Our target is a WYL domain-containing protein from Mycobacteriaceae: MRSGPDTSLFDPDTADPSLPTATLLIDRSASWMFDYYPLRVLKEFPDGSCEASMTYASEQWMTRFVLGFGAAVRVLAPAGLAEQVRQSASAALAAYRVGIDSAGE

Our starting binder is a nanobody: QVQLQESGGGLVQSGGSLRLSCAASRNLDDLFFMGWYRQAPGNQRELVASIMDLVITKYVDSVKGRFTISRDIAENTVYLQMNSLNPEDTAVYYCKGEFFEGSGSGDYWGKGTQVTVSS

Predicted starting complex, target first:
Amino acid sequence: MRSGPDTSLFDPDTADPSLPTATLLIDRSASWMFDYYPLRVLKEFPDGSCEASMTYASEQWMTRFVLGFGAAVRVLAPAGLAEQVRQSASAALAAYRVGIDSAGE
Amino acid sequence: QVQLQESGGGLVQSGGSLRLSCAASRNLDDLFFMGWYRQAPGNQRELVASIMDLVITKYVDSVKGRFTISRDIAENTVYLQMNSLNPEDTAVYYCKGEFFEGSGSGDYWGKGTQVTVSS
């Protein structure tokens, strides 16, 4: 698990309302994130996962933030952010294959 | 590798103001989180103010309304404006930055800058 900063002072209820909000699906294994990041619970599911919202300023920052959690966090909305996350993950995977797989392909 | 350099500390009378700077050797667009910490003699280092996503700021209760964190992207610098200082604010102030990196991240600390508030 990546060592997180001490962000416990952040309060999602005081976020600037002009800033965009991402809707995230948070896996049960990542429920600890609610103690560290400004996530607001929207819906809880029986399997322990939940939907949460998080205010962000930069799409690039949010993409990097989400990618740091691997499969435990998915972007449900907005669709543009979800696509940017998908594209960034694909590019990162491709970079790992260039040094190894490109010699065979 | 990131280098962080604090400046702006010094001696100030109670009620006065200081502005601390934390200059980074790396583009602030890559900054995930930056926190200002302080450590008074005999105490543990404590977080006093932080910024995430370059605009999302938070403060501990004891400095709210008196301290303001800000940044200048062009100068790769994060600031702490400290107003209405009192002797209890006396400490060494450190900046700690975490930057986005490919396979991981590192916590980078400045060397600290002394703030002394006289009564």
């Amino acid at each position: 698990m990546r060592s997180g900063p001490d962000t416990s002072l952040f309060d999602p209820d005081t976020a600037d309302p002009s800033l965009p909000t991402a809707t995230l699906l948070i896996d049960r294994s990542a429920s600890w994130m609610f103690d560290y990041y400004p996530l607001r619970v929207l819906k809880e599911f029986p399997d322990g996962s939940c939907e949460a919202s998080m205010t962000y300023a930069s799409e690039q920052w949010m993409t990097r933030f989400v990618l740091g959690f691997g499969a435990a966090v998915r972007v449900l909305a907005p669709a543009g952010l979800a696509e940017q996350v998908r594209q960034s993950a694909s590019a990162a995977l491709a970079a790992y294959r260039v040094g190894i797989d490109s010699a065979g392909e | 590798q990131v280098q962080l350099q604090e400046s702006g500390g010094g001696l100030v009378q109670s009620g006065g103001s200081l502005r601390l700077s934390c200059a980074a050797s790396r583009n602030l667009d890559d900054l995930f989180f930056m926190g200002w910490y302080r450590q008074a003699p005999g105490n543990q280092r404590e977080l006093v103010a932080s910024i995430m996503d370059l605009v999302i700021t938070k403060y501990v209760d004891s400095v709210k309304g008196r301290f303001t964190i800000s940044r200048d992207i062009a100068e790769n610098t994060v600031y702490l404006q400290m107003n209405s200082l009192n002797p209890e604010d006396t400490a060494v102030y450190y900046c700690k930055g975490e930057f986005f990196e490919g396979s991981g991240s590192g916590d980078y600390w400045g060397k600290g800058t002394q703030v002394t508030v006289s009564s």

The site we will look at includes target W61, R64, F65, L67 and G68 in helices, M54 and T55 in a strand, and loop residues such as D6, F10, Y37, P38 and Y56. Numbering runs sequentially along each chain, with no antibody scheme. Every structure and effect here is a prediction, and no binding measurements are involved.

Mutations are always in the binder, and each mutant is compared with the working design, the best one so far. We begin with a nanobody that the prediction cannot place reliably on the target.

## Mutant 1

D29L trades a CDR1 acid, with no known partner, for a hydrophobic side chain. The swap is predicted to be harmless, but no more than that. The pose stays uncertain, and we keep D29.

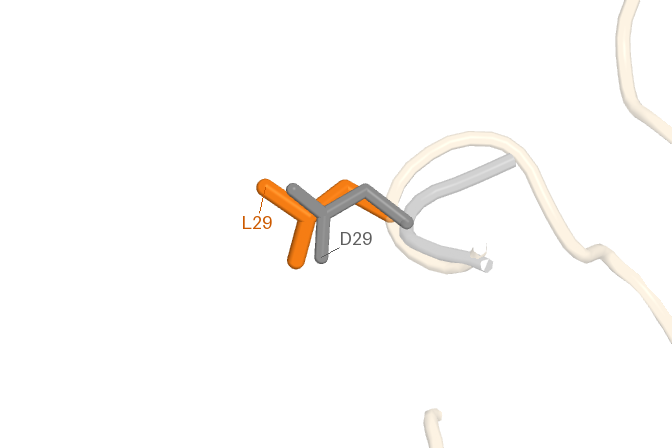
D29L, with no target residue near enough to draw; close-ups show old side chains gray, new ones orange and target residues blue. Each close-up shows one of several predicted models, with close polar atoms joined by dashes; the discussion ignores those that don't recur across predictions.

## Mutant 2

L31M+F32Y+E98Q+F100Q makes CDR1 and CDR3 more polar overall and removes a charge, at positions with no established contacts. It underperforms in silico. Without a dependable pose, we cannot say why.

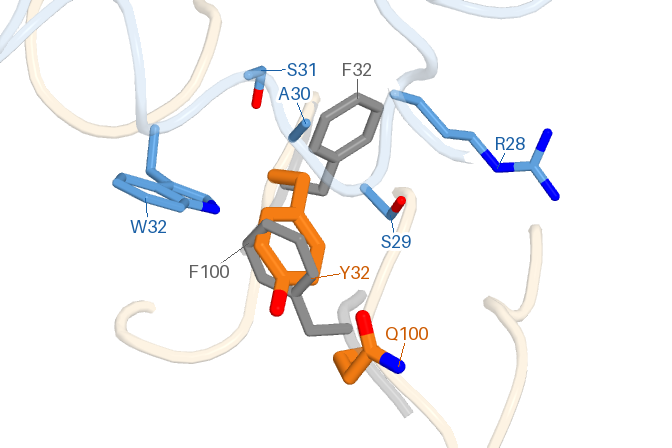
F32Y and F100Q near target S29, S31 and W32, with the old binder laid onto the new pose.

## Mutant 3

F32A+S50F+F100P removes aromatic rings from CDR1 and CDR3 and adds one to CDR2, again with partners unknown. This is a predicted loss, and the binder remains unplaced. Losing the rings may matter, as may proline's constraint on the backbone.

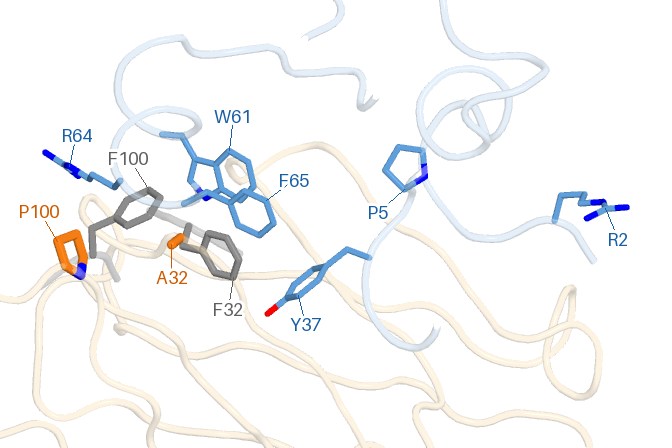
F32A and F100P near target Y37, W61, R64 and F65.

## Mutant 4

F33L+Y59W+F100S changes an aromatic residue in each CDR, none with an assigned contact. The combination is expected to hurt. No trustworthy interface emerges to explain it.

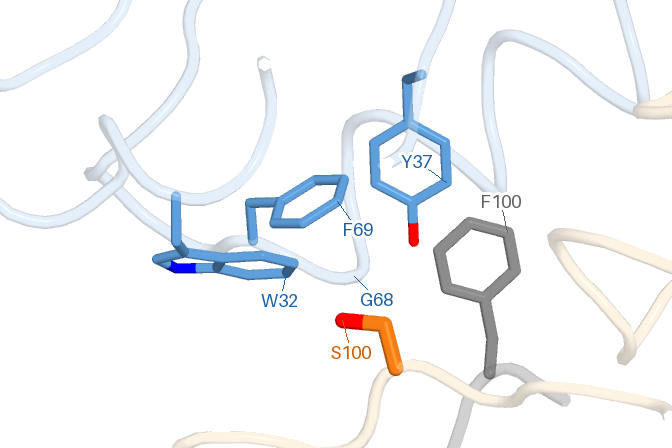
F100S near target W32, Y37 and F69, with the old binder laid onto the new pose.

## Mutant 5

D53W+K58W+F100I replaces two CDR2 charges with tryptophans and a CDR3 ring with isoleucine; the old contacts are undefined. The mutant is inferior by the score. Tryptophan offers plenty of surface to bury, yet the pose does not settle.

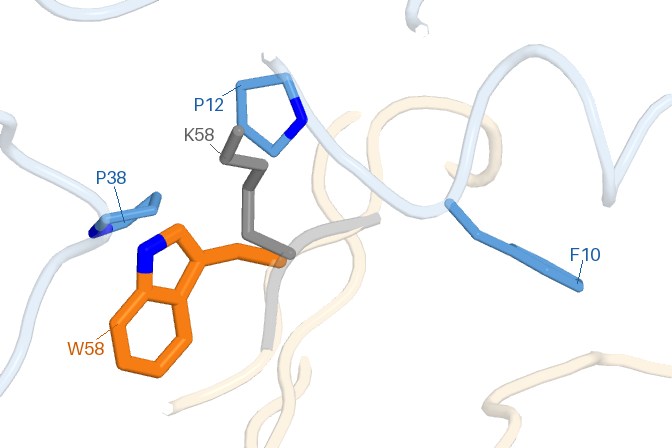
K58W near target F10, P12 and P38, with the old binder laid onto the new pose.

## Mutant 6

S50Q+I56S+Y59R makes the still unplaced CDR2 more polar and adds a positive charge. It is predicted to be harmful. The binder's position remains too doubtful to suggest a cause.

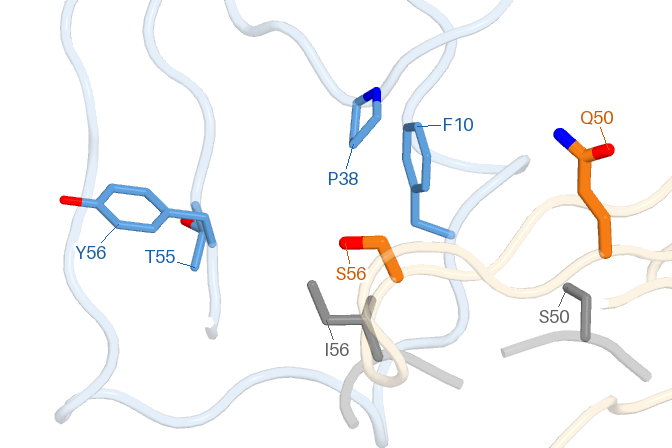
I56S and S50Q near target F10, P38, T55 and Y56.

## Mutant 7

S50G+D53R+S105L removes a side chain and reverses a charge in CDR2, and adds a leucine to CDR3. None of the old residues has a known partner. We get a predicted loss, with no reliable contacts to interpret.

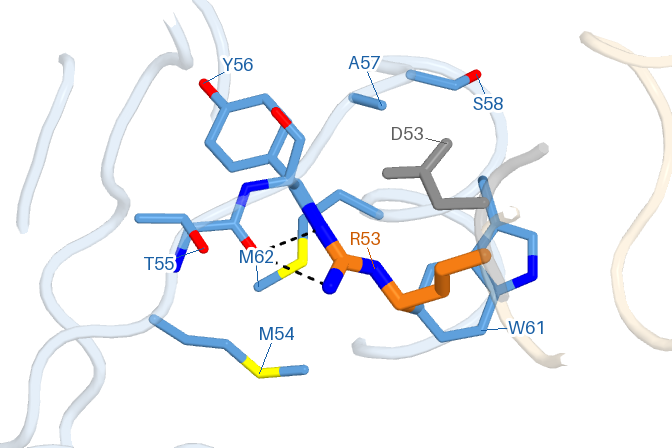
D53R near target Y56, A57, S58 and W61.

## Mutant 8

D53N+Y59F+F100Y+S105D in effect moves an acid and a ring hydroxyl from CDR2 to CDR3, among residues whose contacts are unresolved. These modest changes underperform in silico, and the pose stays unresolved too.

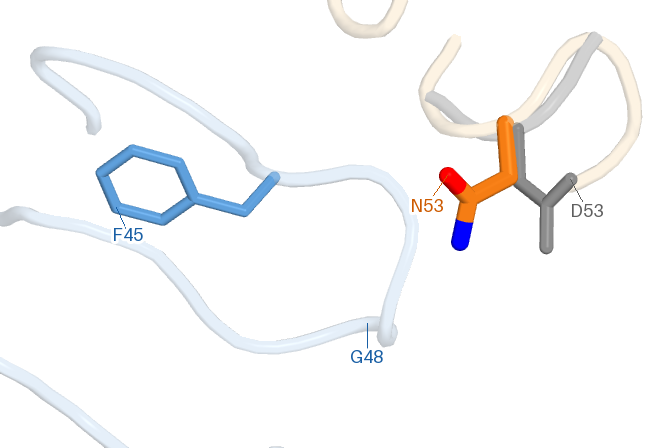
D53N near target F45 and G48, with the old binder laid onto the new pose.

## Mutant 9

D30A trims another CDR1 acid with no established partner. The prediction is essentially unchanged. With neither version firmly placed, that says little about D30's role in a complex, and we keep it.

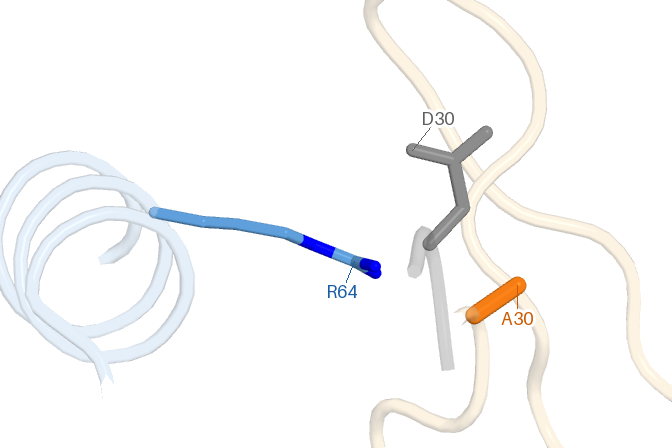
D30A near target R64.

## Mutant 10

D30E+L31K+M52W lengthens that acid, puts a positive charge beside it and adds bulk to CDR2. Again the old contacts are unknown. The set is expected to hurt, and it yields no convincing pose.

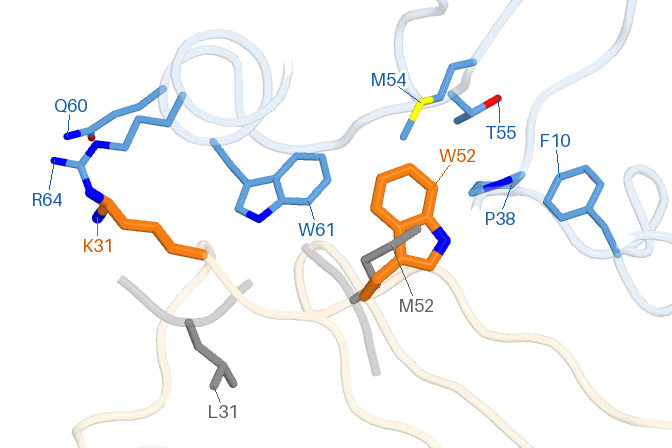
M52W and L31K near target F10, P38, W61 and R64.

## Mutant 11

M52W+I56F+S105Q brings two rings into CDR2 and an amide into CDR3, at positions without assigned partners. By the score, it is inferior. The pose is still doubtful, and although both mutants with M52W fall behind, neither isolates it.

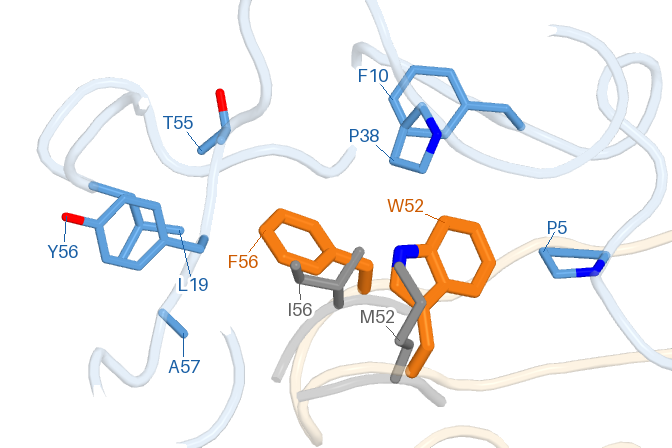
I56F and M52W near target F10, L19, P38 and Y56.

## Mutant 12

E98S+F100Y+S105Q alters only CDR3, whose contacts we still cannot name. It is predicted to be harmful and remains unplaced. Every mutant replacing F100 so far has lost ground, which suggests that phenylalanine suits this position, though other mutations always came along.

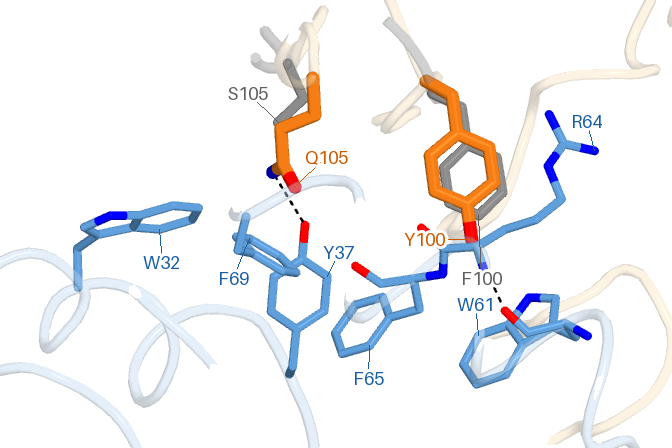
F100Y and S105Q near target Y37, W61, R64 and F65, with the old binder laid onto the new pose.

## Mutant 13

F33M exchanges a rigid CDR1 ring, partner unknown, for a flexible hydrophobic chain. It outperforms in silico and becomes the working design.

We now have a pose to read, but M33 makes no consistent contact with the target, so its contacts don't explain the gain. Perhaps methionine lets the neighboring residues settle against the surface.

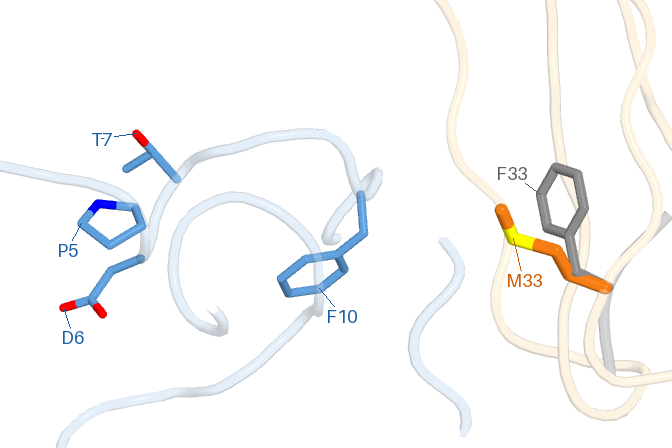
F33M near target P5, D6, T7 and F10.

## Mutant 14

Next is L31I+F32V+S103L. L31 just grazes target W61. F32 lies against target Y37, W61 and F65, with a backbone hydrogen bond to W61, while S103 has no regular partner. The result is a predicted gain, and we carry all three forward.

The binder shifts. I31 now makes the backbone bond to W61, V32 keeps only F65, and L103 brushes target L67 and G68. Binder M52 gains target P38, and binder E98 hydrogen-bonds to target Y37. Meanwhile, V55 loses its packing on target L19 and A57, and I56 leaves P38. A smaller residue at 32 may allow a better overall fit, but we cannot separate the three contributions.

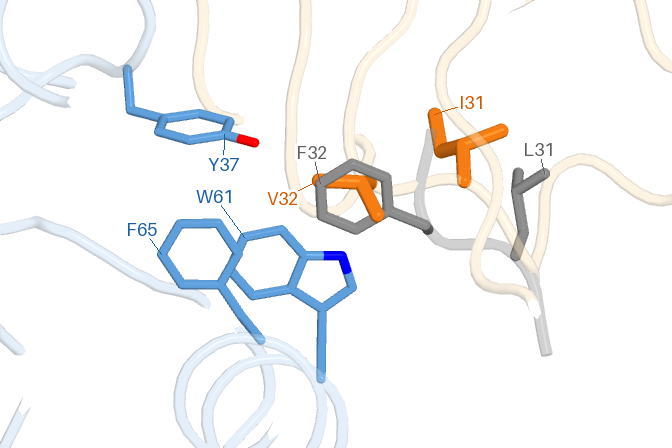
F32V and L31I near target Y37, W61 and F65.

## Mutant 15

V32L+V55Y+L103S changes the valine resting on target F65, a valine skimming target A57, and the leucine near target L67 and G68. The predicted loss is large, and we keep the working design.

The binder no longer has a reliable pose. Tyrosine may be too bulky at 55, or serine may give up a useful hydrophobic contact at 103; this mutant cannot tell us which change is responsible.

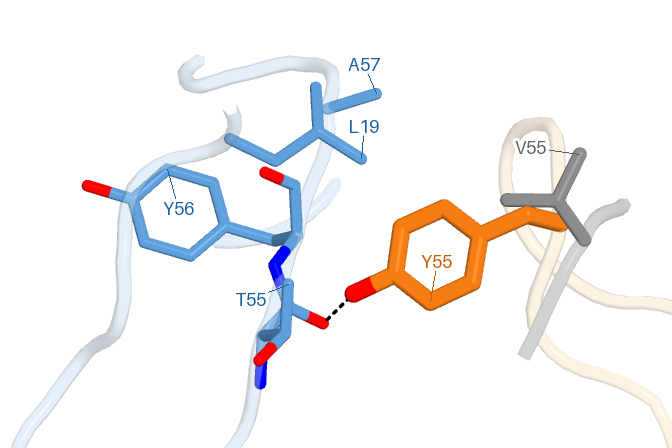
V55Y near target L19, T55, Y56 and A57.

## Mutant 16

Now consider I31S+V32L+L54N+I56V. I31 bonds through its backbone to target W61, V32 rests on target F65, L54 has no lasting contact, and I56 leans on target Y56. Together the mutations are predicted to be helpful, giving a new working design.

The pose moves again. S31 keeps the W61 bond, which needs no particular side chain. L32 holds F65 and adds its own backbone bond to W61. Neither N54 nor V56 engages the target steadily, but binder V55 picks up Y56 and binder T57 picks up target P38, while E98 loses its bond to target Y37.

Leucine's reach plausibly suits this aromatic patch. Its presence here also suggests that V32L alone does not explain the previous mutant's loss.

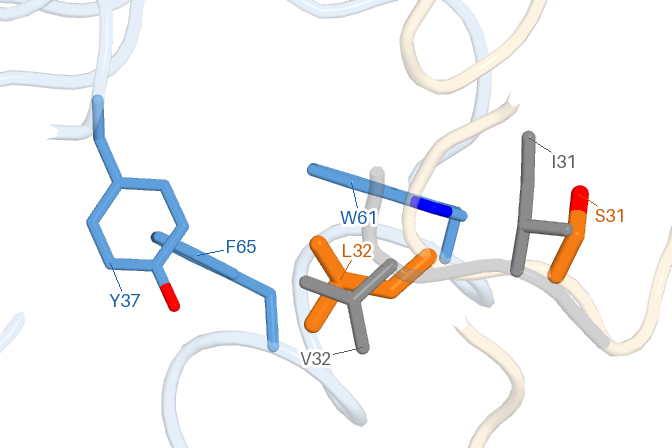
V32L and I31S near target Y37, W61 and F65.

## Mutant 17

M52L+D53G+T57W reworks CDR2. M52 nestles against target Y37, P38 and W61. D53 lies against target A57, S58 and W61, hydrogen-bonding to the backbone of the first two, and T57 touches P38. This mutant underperforms in silico, so we set it aside.

L52 keeps methionine's partners, while G53 only grazes W61. W57 spreads over target Y36, Y37 and P38 and bonds to the Y36 backbone, but the binder shifts and L32 loses its bond to W61. The tryptophan's new contacts may not repay what is given up elsewhere.

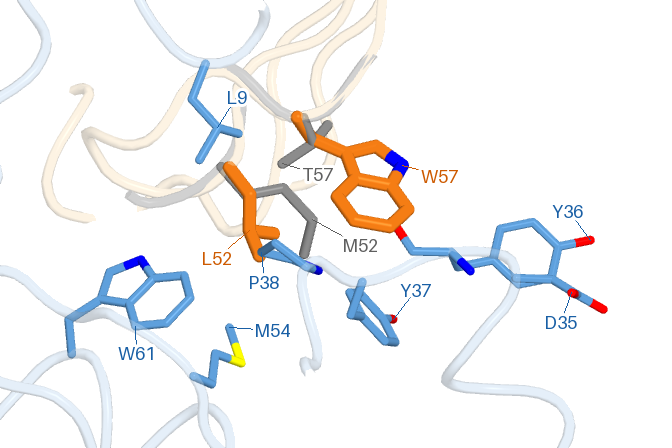
M52L and T57W near target Y36, Y37, P38 and W61, with the old binder laid onto the new pose.

## Mutant 18

M52L+D53G+V55G starts from the same M52 and D53 contacts, and also removes the valine that rests on target Y56. It is superior by the score, and we adopt all three mutations.

In the shifted pose, L52 adds target F10 to Y37, P38 and W61, and binder M33 reaches F10 too. G53 lightly touches target A57 and W61, and G55 has no steady partner. Between them, N54 now hydrogen-bonds to target T55, including its backbone. The costs are L32's bond to W61 and binder T57's contact with P38.

The glycines may give CDR2 the freedom to seat N54 and L52. Since mutant 17 shares M52L+D53G, the difference lies in adding V55G, omitting T57W, or both.

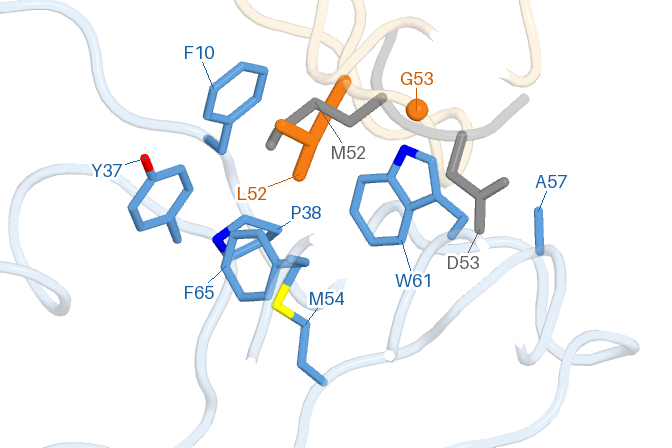
M52L and D53G near target F10, Y37, P38, A57 and W61.

## Mutant 19

In D29S+S31L+V56I, the old D29 lightly touches target W61 and R64, S31 makes its backbone bond to W61, and V56 now sits against target F10, A15 and P38. The combination is expected to hurt badly, and we leave it behind.

S29 only skims R64, and L31 keeps the backbone bond. I56 contacts P38 and target T55 but not F10 or A15. As the pose moves, M33 and L52 also lose F10, and N54 loses a hydrogen bond to T55. Isoleucine served in earlier poses but may crowd this one, although the CDR1 changes could equally be responsible.

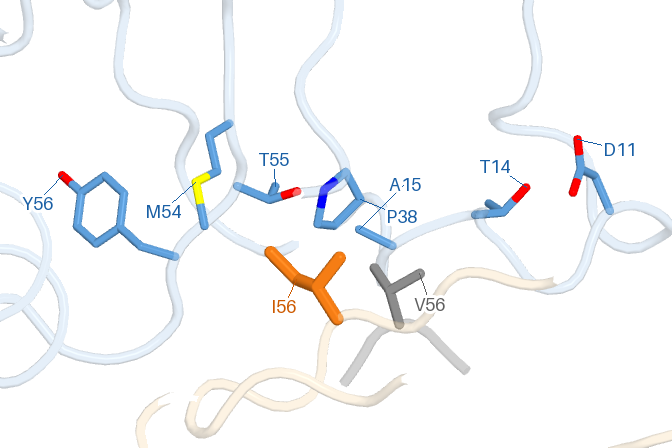
V56I near target A15, P38, T55 and Y56.

## The design and its target

The best design overall is mutant 18: QVQLQESGGGLVQSGGSLRLSCAASRNLDDSLMMGWYRQAPGNQRELVASILGNGVTKYVDSVKGRFTISRDIAENTVYLQMNSLNPEDTAVYYCKGEFFEGLGSGDYWGKGTQVTVSS

It carries L31S+F32L+F33M+M52L+D53G+L54N+V55G+I56V+S103L. It far outperforms the start in silico, though its predicted interface is only moderately confident.

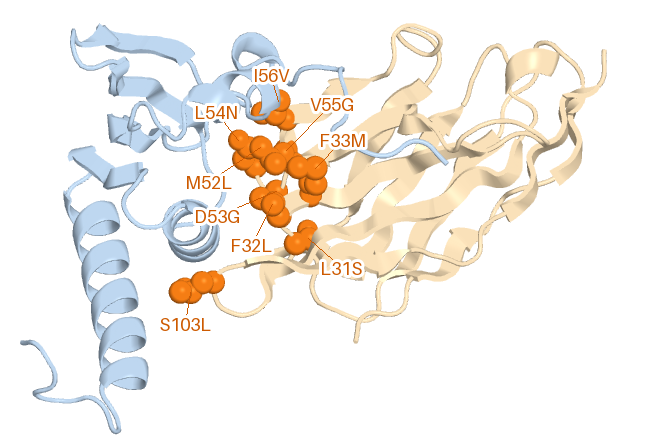
The whole complex, with the target pale blue, the binder pale orange and side chains that differ from the start as orange spheres.

So what does this target want? The predictions favor moderately sized hydrophobic side chains around target F10: binder M33, L52 and V56, with the small S50 alongside. L52 extends that packing to target Y37, P38 and W61. On the helical side, they favor leucine at 32 against W61 and F65, phenylalanine at 100 against W61, R64 and F65, and leucine at 103 against L67.

Polar contacts complete the modelled interface. Binder S31 offers its backbone to target W61, and N54, flanked by glycines, bonds to target T55. Binder D30 forms a salt bridge with target R64, and binder K58 forms one with target D6 while lying along S8, L9 and F10. The binder's framework Y37 and L47 also meet D6, and its Y59 backbone bonds to S8. Binder R26 sits close to target R64, a possible repulsion that no mutant tests.

The predictions argue against replacing F100, adding large aromatic residues to CDR2, and changes that pull the binder off F10. Those warnings come from combined mutations, so they apply to patterns more firmly than to single residues. What the predictions favor overall is a compact, flexible CDR2, with hydrophobic side chains that fit the target's aromatic surface without crowding it.